# Nanobody substitutions against a helix-turn-helix protein

The surface covered by this binder ran across helices, adjoining loops and the C-terminal tail of its target, a putative DNA-binding helix-turn-helix protein from a viral metagenome. The binder was a 126-residue nanobody. All structures and outcomes here came from computation, and none from experiment.

Target: MKVGRKIRSLRESAGIPVQQAAARSGISRQYWYMIEGDKRNPSIRTLDRMASALGLSVVDLIAEKVAR

Starting binder: QVQLQESGGGLVQAGGSLRLSCAASGSNFRIIYMGWYRQAPGKEREFVAGINLFGDTKYADSVKGRFTISRDNAKNTVYLQMNSLKPEDTAVYYCAVKTIIYGSGGGPTISLSKYWGQGTQVTVSS

Backbone model:
């Protein structure tokens, strides 16, 4: 499962620039961009920080539609 | 589904004020961004103001200092206080929301959706 695209979609839809999201989560802008681009696999702790930075829960970031 | 109901438009003299409201209703949704857009006759729809989950606001340059966006999370309602209105503010004003839609079934289903109101006319006479 590739969570980076979902994180980016949620952040952009929430109107939150990467600089603000990164500052709130305590990770660098570069690391945030890498995660959004699926170039890094974040830990659950990092995902929790990113979710909180967007005002969301980890479930919102990792939940997926039932698909075939 | 999310339904939006706008109110507060009307006719006002230049220099006057109006307050627009947009209430969202429905089931299994969470609003993550709310905004106001406007469209004057013969022009493209343009961004006016927006507010995110944290209460951070953004405004088009043409309305900064005159318009104030706010939200009431308990009522799922966004407001636009419009002061010092000018004839060039005349337009149909649309509320828009970006939402997470939660489903039921074998596991959480999340979709990101954008909904538009029907629009409310604001007319500013000189």
């Amino acid at each position: 499962m590739k969570v980076g695209r979902k994180i980016r979609s949620l952040r952009e839809s929430a109107g939150i620039p990467v600089q603000q999201a990164a500052a709130r989560s305590g990770i660098s802008r570069q690391y945030w961009y890498m995660i959004e681009g699926d170039k890094r696999n974040p830990s659950i702790r990092t995902l929790d920080r990113m979710a909180s930075a967007l005002g969301l829960s980890v479930v919102d970031l990792i939940a997926e539609k039932v698909a075939r | 589904q999310v339904q939006l109901q706008e109110s507060g438009g009307g006719l006002v003299q230049a220099g006057g004020s109006l307050r627009l409201s947009c209430a969202a209703s429905g089931s299994n949704f969470r609003i993550i961004y709310m905004g106001w857009y406007r469209q004057a006759p013969g022009k493209e729809r343009e961004f006016v103001a927006g507010i995110n989950l944290f209460g951070d606001t953004k405004y088009a340059d043409s309305v900064k200092g005159r318009f104030t966006i706010s939200r009431d999370n308990a009522k799922n309602t966004v407001y636009l206080q419009m002061n010092s209105l000018k004839p060039e503010d005349t337009a149909v004003y649309y509320c828009a929301v970006k939402t997470i839609i939660y489903g039921s079934g074998g596991g959480p289903t999340i979709s990101l959706s954008k909904y538009w109101g029907q629009g409310t006319q604001v007319t500013v006479s000189s």

Numbering is sequential along each chain, rather than following an antibody scheme. Each design was built on, and compared with, the best so far, called the incumbent.

## 1. R30F

Binder Arg30, in CDR1, hydrogen-bonded to the backbone of target Gly55. Basically, R30F pushed predicted binding downward. No reliable pose emerged, but phenylalanine's side chain could not have donated that hydrogen bond.

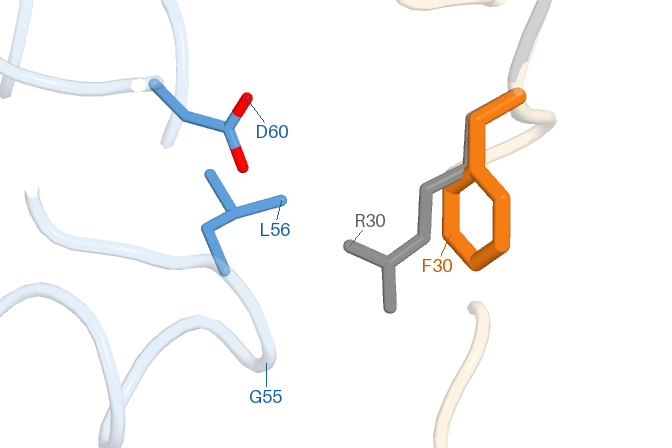
R30F overlaid on the incumbent's pose near target Gly55, Leu56 and Asp60, with the old side chain gray, the new one orange and target residues blue. The close-ups each come from a single predicted structure, whose polar contacts are dashed; the text counts only contacts that most of the models share.

## 2. R30Q

The same arginine, bonded to target Gly55, became glutamine. With R30Q, the binder was expected to bind less avidly. Its placement was uncertain. Glutamine can donate hydrogen bonds, so arginine's reach or charge may also have mattered.

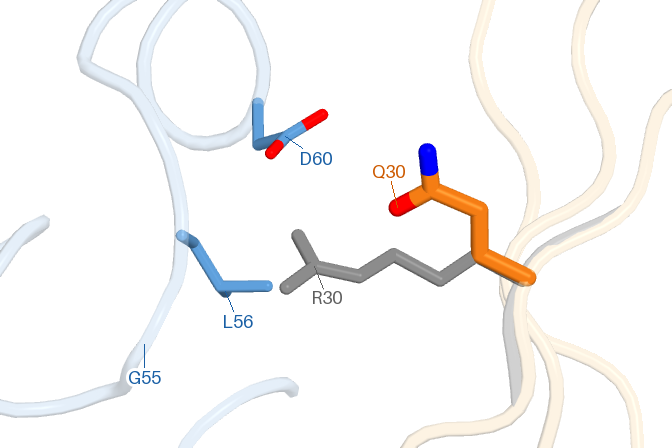
R30Q overlaid on the incumbent's pose near target Gly55, Leu56 and Asp60.

## 3. I32W

Binder Ile32, in CDR1, rested against target Ser13 and Ala14. I32W yielded a looser predicted binder than the incumbent. No dependable pose was found; the indole was perhaps too bulky to sit against this helix.

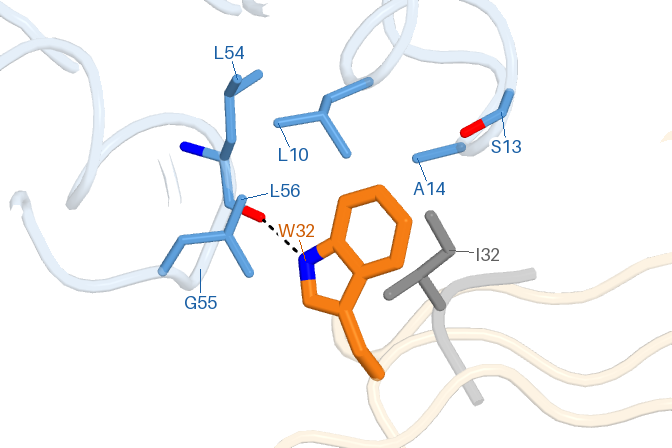
I32W beside target Leu10, Ser13 and Ala14.

## 4. Y33T+K98L

Binder Tyr33 (CDR1) lay against target Ala14 and Gly15, and binder Lys98 (CDR3) against target Ser13. The Y33T+K98L variant was modelled as engaging the target less strongly. The pose was unresolved, and losing either the ring or the charged side chain could have been responsible.

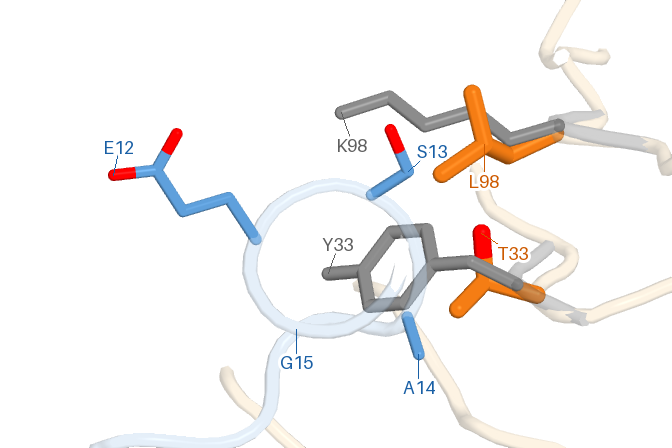
Y33T+K98L overlaid on the incumbent's pose near target Ser13, Ala14 and Gly15.

## 5. K98R+I110L

In CDR3, Lys98 met target Ser13, while Ile110 met target Asp60 and Ala63. Basically, K98R+I110L left predicted binding about where it was. Binder Arg98 kept the Ser13 contact, Leu110 only grazed the target's tail and nearby residues, and binder Tyr102 gained packing against Asp60. Both substitutions conserved side-chain character, which probably explained the tie. Neither was kept.

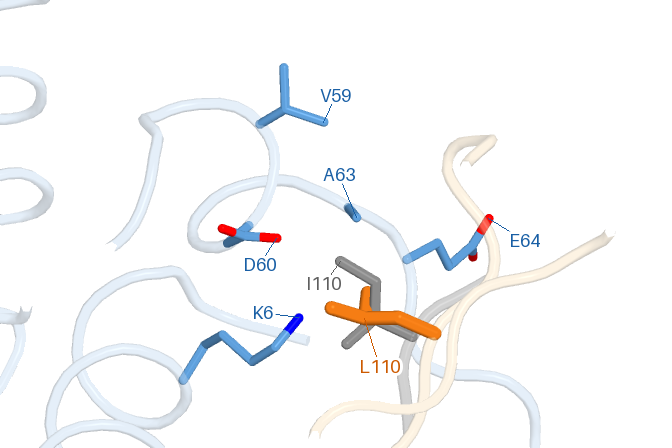
I110L beside target Lys6, Asp60 and Ala63.

## 6. Y33A+Y102R

Binder Tyr33 covered target Ala14 and Gly15, and Tyr102, in CDR3, hydrogen-bonded to target Asp60. With Y33A+Y102R, the binder was predicted to bind less avidly. It had no trustworthy pose. Both designs lacking Tyr33 had lost ground, hinting that its ring suited those small target residues, although neither changed it alone.

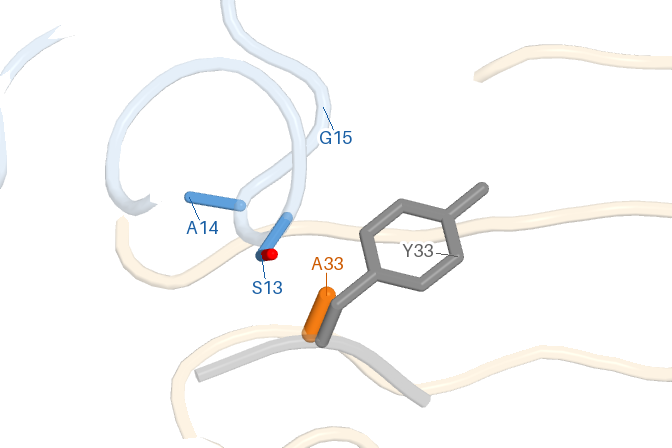
Y33A beside target Ser13, Ala14 and Gly15.

## 7. R30S+I100V

Binder Arg30 bonded to target Gly55, and Ile100, in CDR3, packed against target Leu10 and Leu56. R30S+I100V gave a looser computed binder. Its position remained unclear. Both side chains became shorter, so either might have fallen short of its partners.

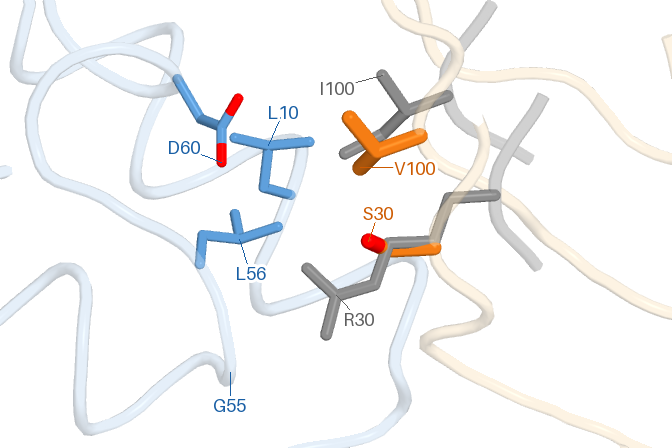
R30S+I100V near target Leu10, Gly55, Leu56 and Asp60.

## 8. I32L+T109S

Binder Ile32 contacted target Ser13 and Ala14, and Thr109, in CDR3, contacted target Lys65. The I32L+T109S variant was predicted to engage the target more strongly, and became the incumbent.

Binder Leu32 kept the same partners, while Ser109 brushed target Glu64 and Val66. Binder Ile110 gained backbone-to-backbone hydrogen bonds with those two residues, though binder Leu112 lost target Ser13. Pairing with the tail plausibly supplied the gain, but neither substitution was tested alone.

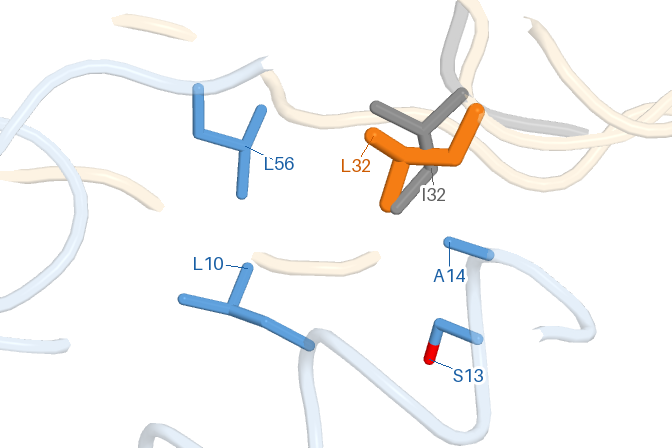
I32L beside target Leu10, Ser13 and Ala14.

## 9. F54L

Binder Phe54, in CDR2, packed against target Ile16, Arg24, Ala53, Leu54 and Gly55. Basically, F54L moved predicted binding nowhere much, and was not kept.

The new leucine retained only Ile16 and Arg24. Binder Asp56 lost its salt bridge to Arg24, and Ile100 lost target Leu56. Meanwhile binder Arg30 gained a salt bridge to target Asp60, and binder Leu53 reached Leu56, so gains may have offset losses.

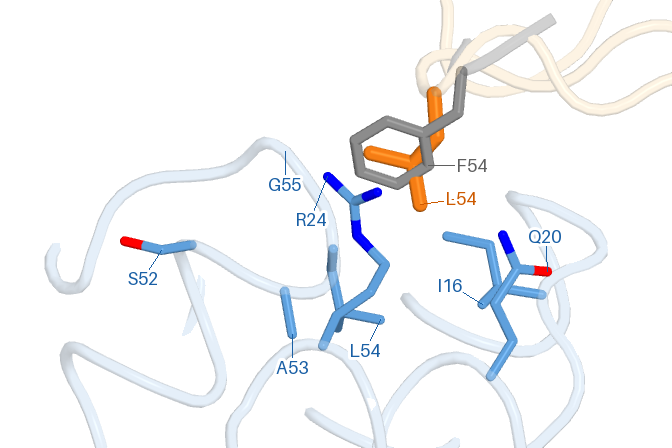
F54L beside target Ile16, Arg24, Ala53 and Leu54.

## 10. N52T

Binder Asn52, in CDR2, lightly touched target Ala14, Gly15, Ile16 and Gln20. With N52T, the binder was expected to bind much as before, so the incumbent stayed. Threonine skimmed only Ala14 and Gly15, and binder Arg30 added packing against target Leu56. Position 52 seemed peripheral.

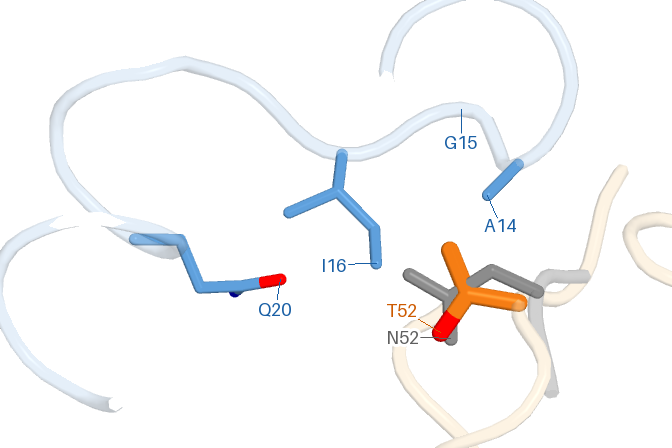
N52T near target Ala14, Gly15, Ile16 and Gln20.

## 11. R30K+F54H

Binder Arg30 bonded to target Gly55, and Phe54 covered the patch around target Ile16 and Arg24. R30K+F54H produced about as tight a predicted binder as the incumbent, which remained.

Binder Lys30 preserved the Gly55 bond and leaned on target Leu56, supporting the idea that a long, positive side chain suited this spot. Binder His54 packed against Arg24 and bonded to the backbone of target Ala53, perhaps compensating for its reduced packing.

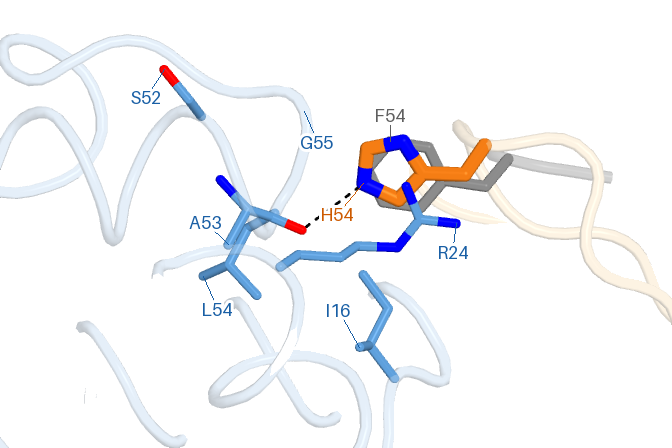
F54H beside target Ile16, Arg24 and Ala53.

## 12. L112T

Binder Leu112, in CDR3, nestled against target Ser9, Leu10 and Lys65. The L112T variant engaged the target less strongly in the prediction. No convincing pose resulted; shorter, more polar threonine probably could not replace leucine's hydrophobic contact.

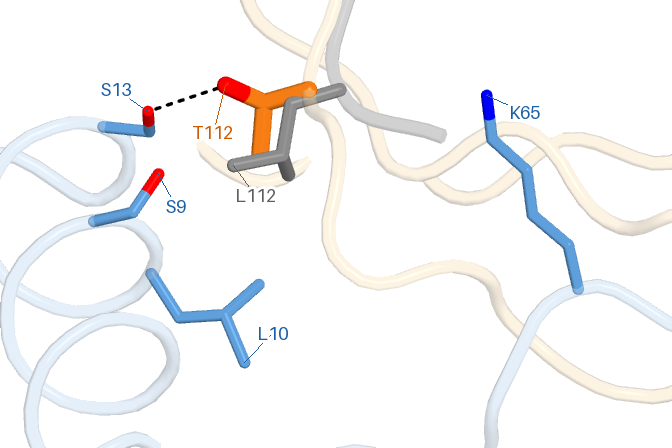
L112T beside target Ser9, Leu10 and Lys65.

## 13. R30T+F54Y

Binder Arg30 held the backbone of target Gly55, which Phe54 also touched along with the rest of its patch. Basically, R30T+F54Y pushed predicted binding far downward. The binder could not be placed with confidence. Losing the charge at position 30 was a likely contributor, while the effect of tyrosine's added hydroxyl could not be separated.

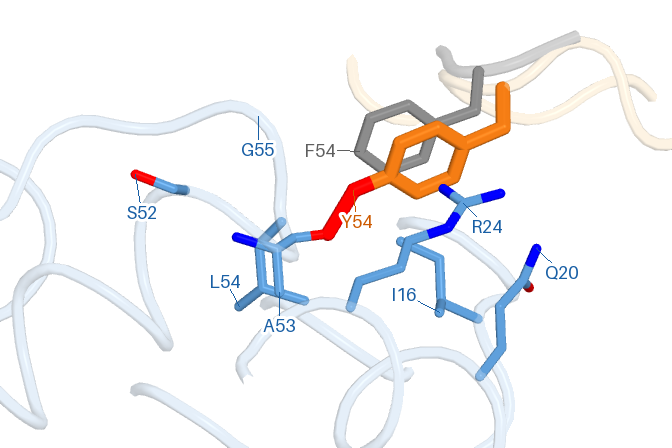
F54Y beside target Ile16, Arg24 and Ala53.

## 14. I110N

Binder Ile110 packed against target Ala63 and paired its backbone with target Glu64 and Val66. With I110N, the binder was predicted to bind far more avidly, and it became the incumbent.

Asn110 kept the backbone pairing and added hydrogen bonds to target Lys6 and the backbone of target Asp60. In the binder's same loop, Pro108 gained target Val59, Ser109 packed against Val66, and Leu112 regained target Ser13. An amide can both donate and accept hydrogen bonds, so it probably satisfied polar groups that neither isoleucine nor leucine could.

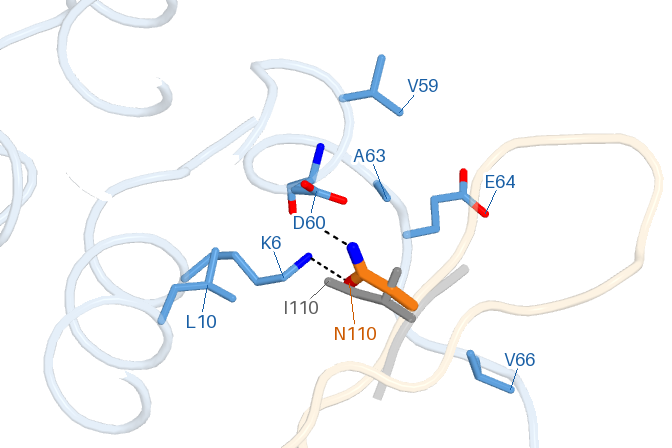
I110N among target Lys6, Asp60, Glu64 and Val66.

## 15. F54M+G103S

Binder Phe54 occupied its usual patch, and Gly103, in CDR3, grazed target Val66. F54M+G103S made a looser predicted binder.

Binder Met54 kept target Arg24, Leu54 and Gly55 but not Ile16 or Ala53, and Ser103 made no lasting contact. Binder Tyr33, Ile100 and Pro108 lost packing, which apparently outweighed gains such as a salt bridge from Arg30 to target Asp60. Either substitution could have caused the shift.

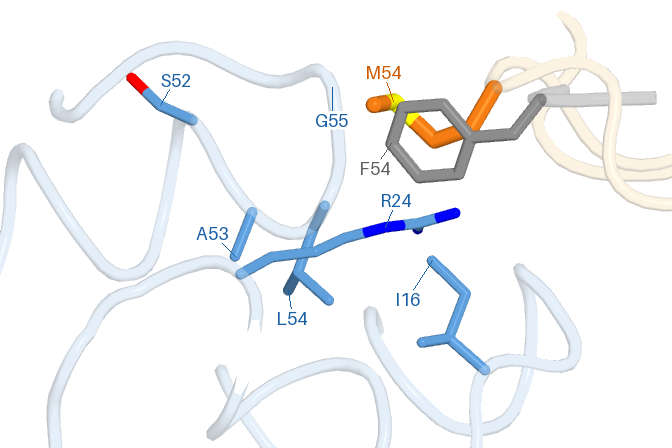
F54M beside target Arg24, Leu54 and Gly55.

## 16. L32D+F54Q

Binder Leu32 sat on target Ser13 and Ala14, and Phe54 on the patch around target Ile16. The L32D+F54Q variant was computed to engage the target far less strongly. No credible pose was obtained. Both hydrophobic side chains became polar, and burying aspartate's charge may have been especially costly.

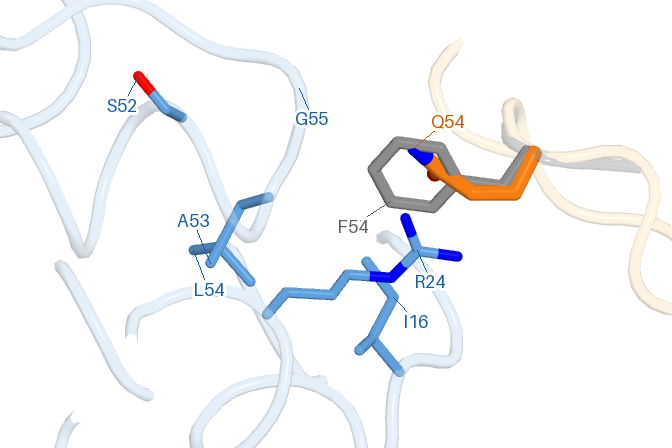
F54Q overlaid on the incumbent's pose near target Ile16, Arg24 and Ala53.

## 17. K98N+I101R

In CDR3, Lys98 packed against target Ser13, and Ile101 brushed target Val66. Basically, K98N+I101R pushed predicted binding upward, giving a new incumbent.

Binder Asn98 kept the packing and added a hydrogen bond to Ser13's backbone, while Arg101 still only brushed Val66. Binder Ser111 gained a bond to Val66's backbone, and Ile100 traded target Leu10 and Leu56 for Asp60. The new hydrogen bonds plausibly helped, but the credit belonged to the pair.

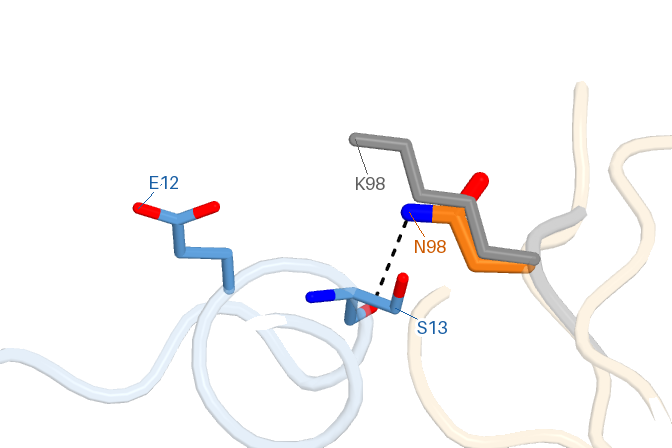
K98N beside target Glu12 and Ser13.

## 18. F54L+R101G

Binder Phe54 covered its patch, and Arg101 skimmed target Val66. With F54L+R101G, the binder was expected to bind less avidly.

The leucine again kept only target Ile16 and Arg24. Binder Gly101 still grazed Val66, but Ser111 lost its bond there. Since F54L alone had been neutral on an earlier incumbent, suspicion fell on glycine, which may have loosened CDR3.

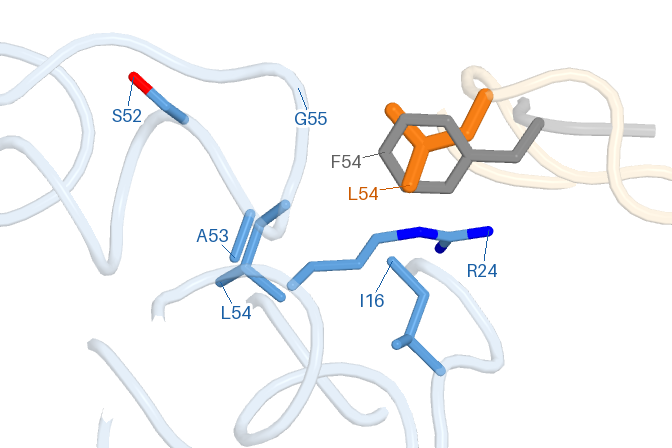
F54L beside target Ile16, Arg24 and Ala53.

## The best design

Design 17, carrying I32L+K98N+I101R+T109S+I110N, was the best overall. Its predicted binding was far better than the starting binder's, with moderate confidence in the modelled interface.

Final binder: QVQLQESGGGLVQAGGSLRLSCAASGSNFRILYMGWYRQAPGKEREFVAGINLFGDTKYADSVKGRFTISRDNAKNTVYLQMNSLKPEDTAVYYCAVNTIRYGSGGGPSNSLSKYWGQGTQVTVSS

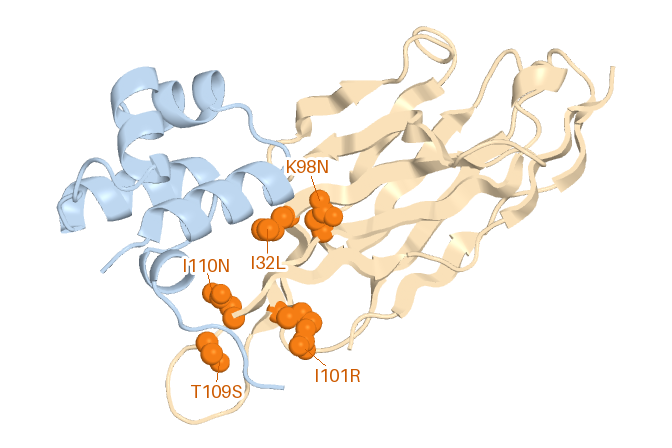
The final complex, with the target pale blue, the binder pale orange and side chains that differ from the start as orange spheres.

## What the target wants

The predictions favored hydrogen bonding from CDR3, most clearly through Asn110, which reached target Lys6 and Asp60 while pairing its backbone with the tail. Binder Asn98 and Ser111 added bonds to the target's backbone, and Tyr102 bonded to Asp60, though their contributions were not isolated.

Elsewhere on the binder, they favored a long, positive side chain at position 30 for target Gly55, a medium aliphatic one at 32 for Ser13 and Ala14, and leucine at 112 for Ser9, Leu10 and Ser13. Tyr33 appeared worth keeping over target Ala14 and Gly15. Phenylalanine at 54 was never bettered, although leucine, or histidine alongside Lys30, could match it.

The predictions argued against uncharged residues at binder position 30, tryptophan at 32 and threonine at 112. From paired substitutions only, they also cautioned against aspartate at 32, small residues at 33, glycine at 101, and tyrosine, methionine or glutamine at 54.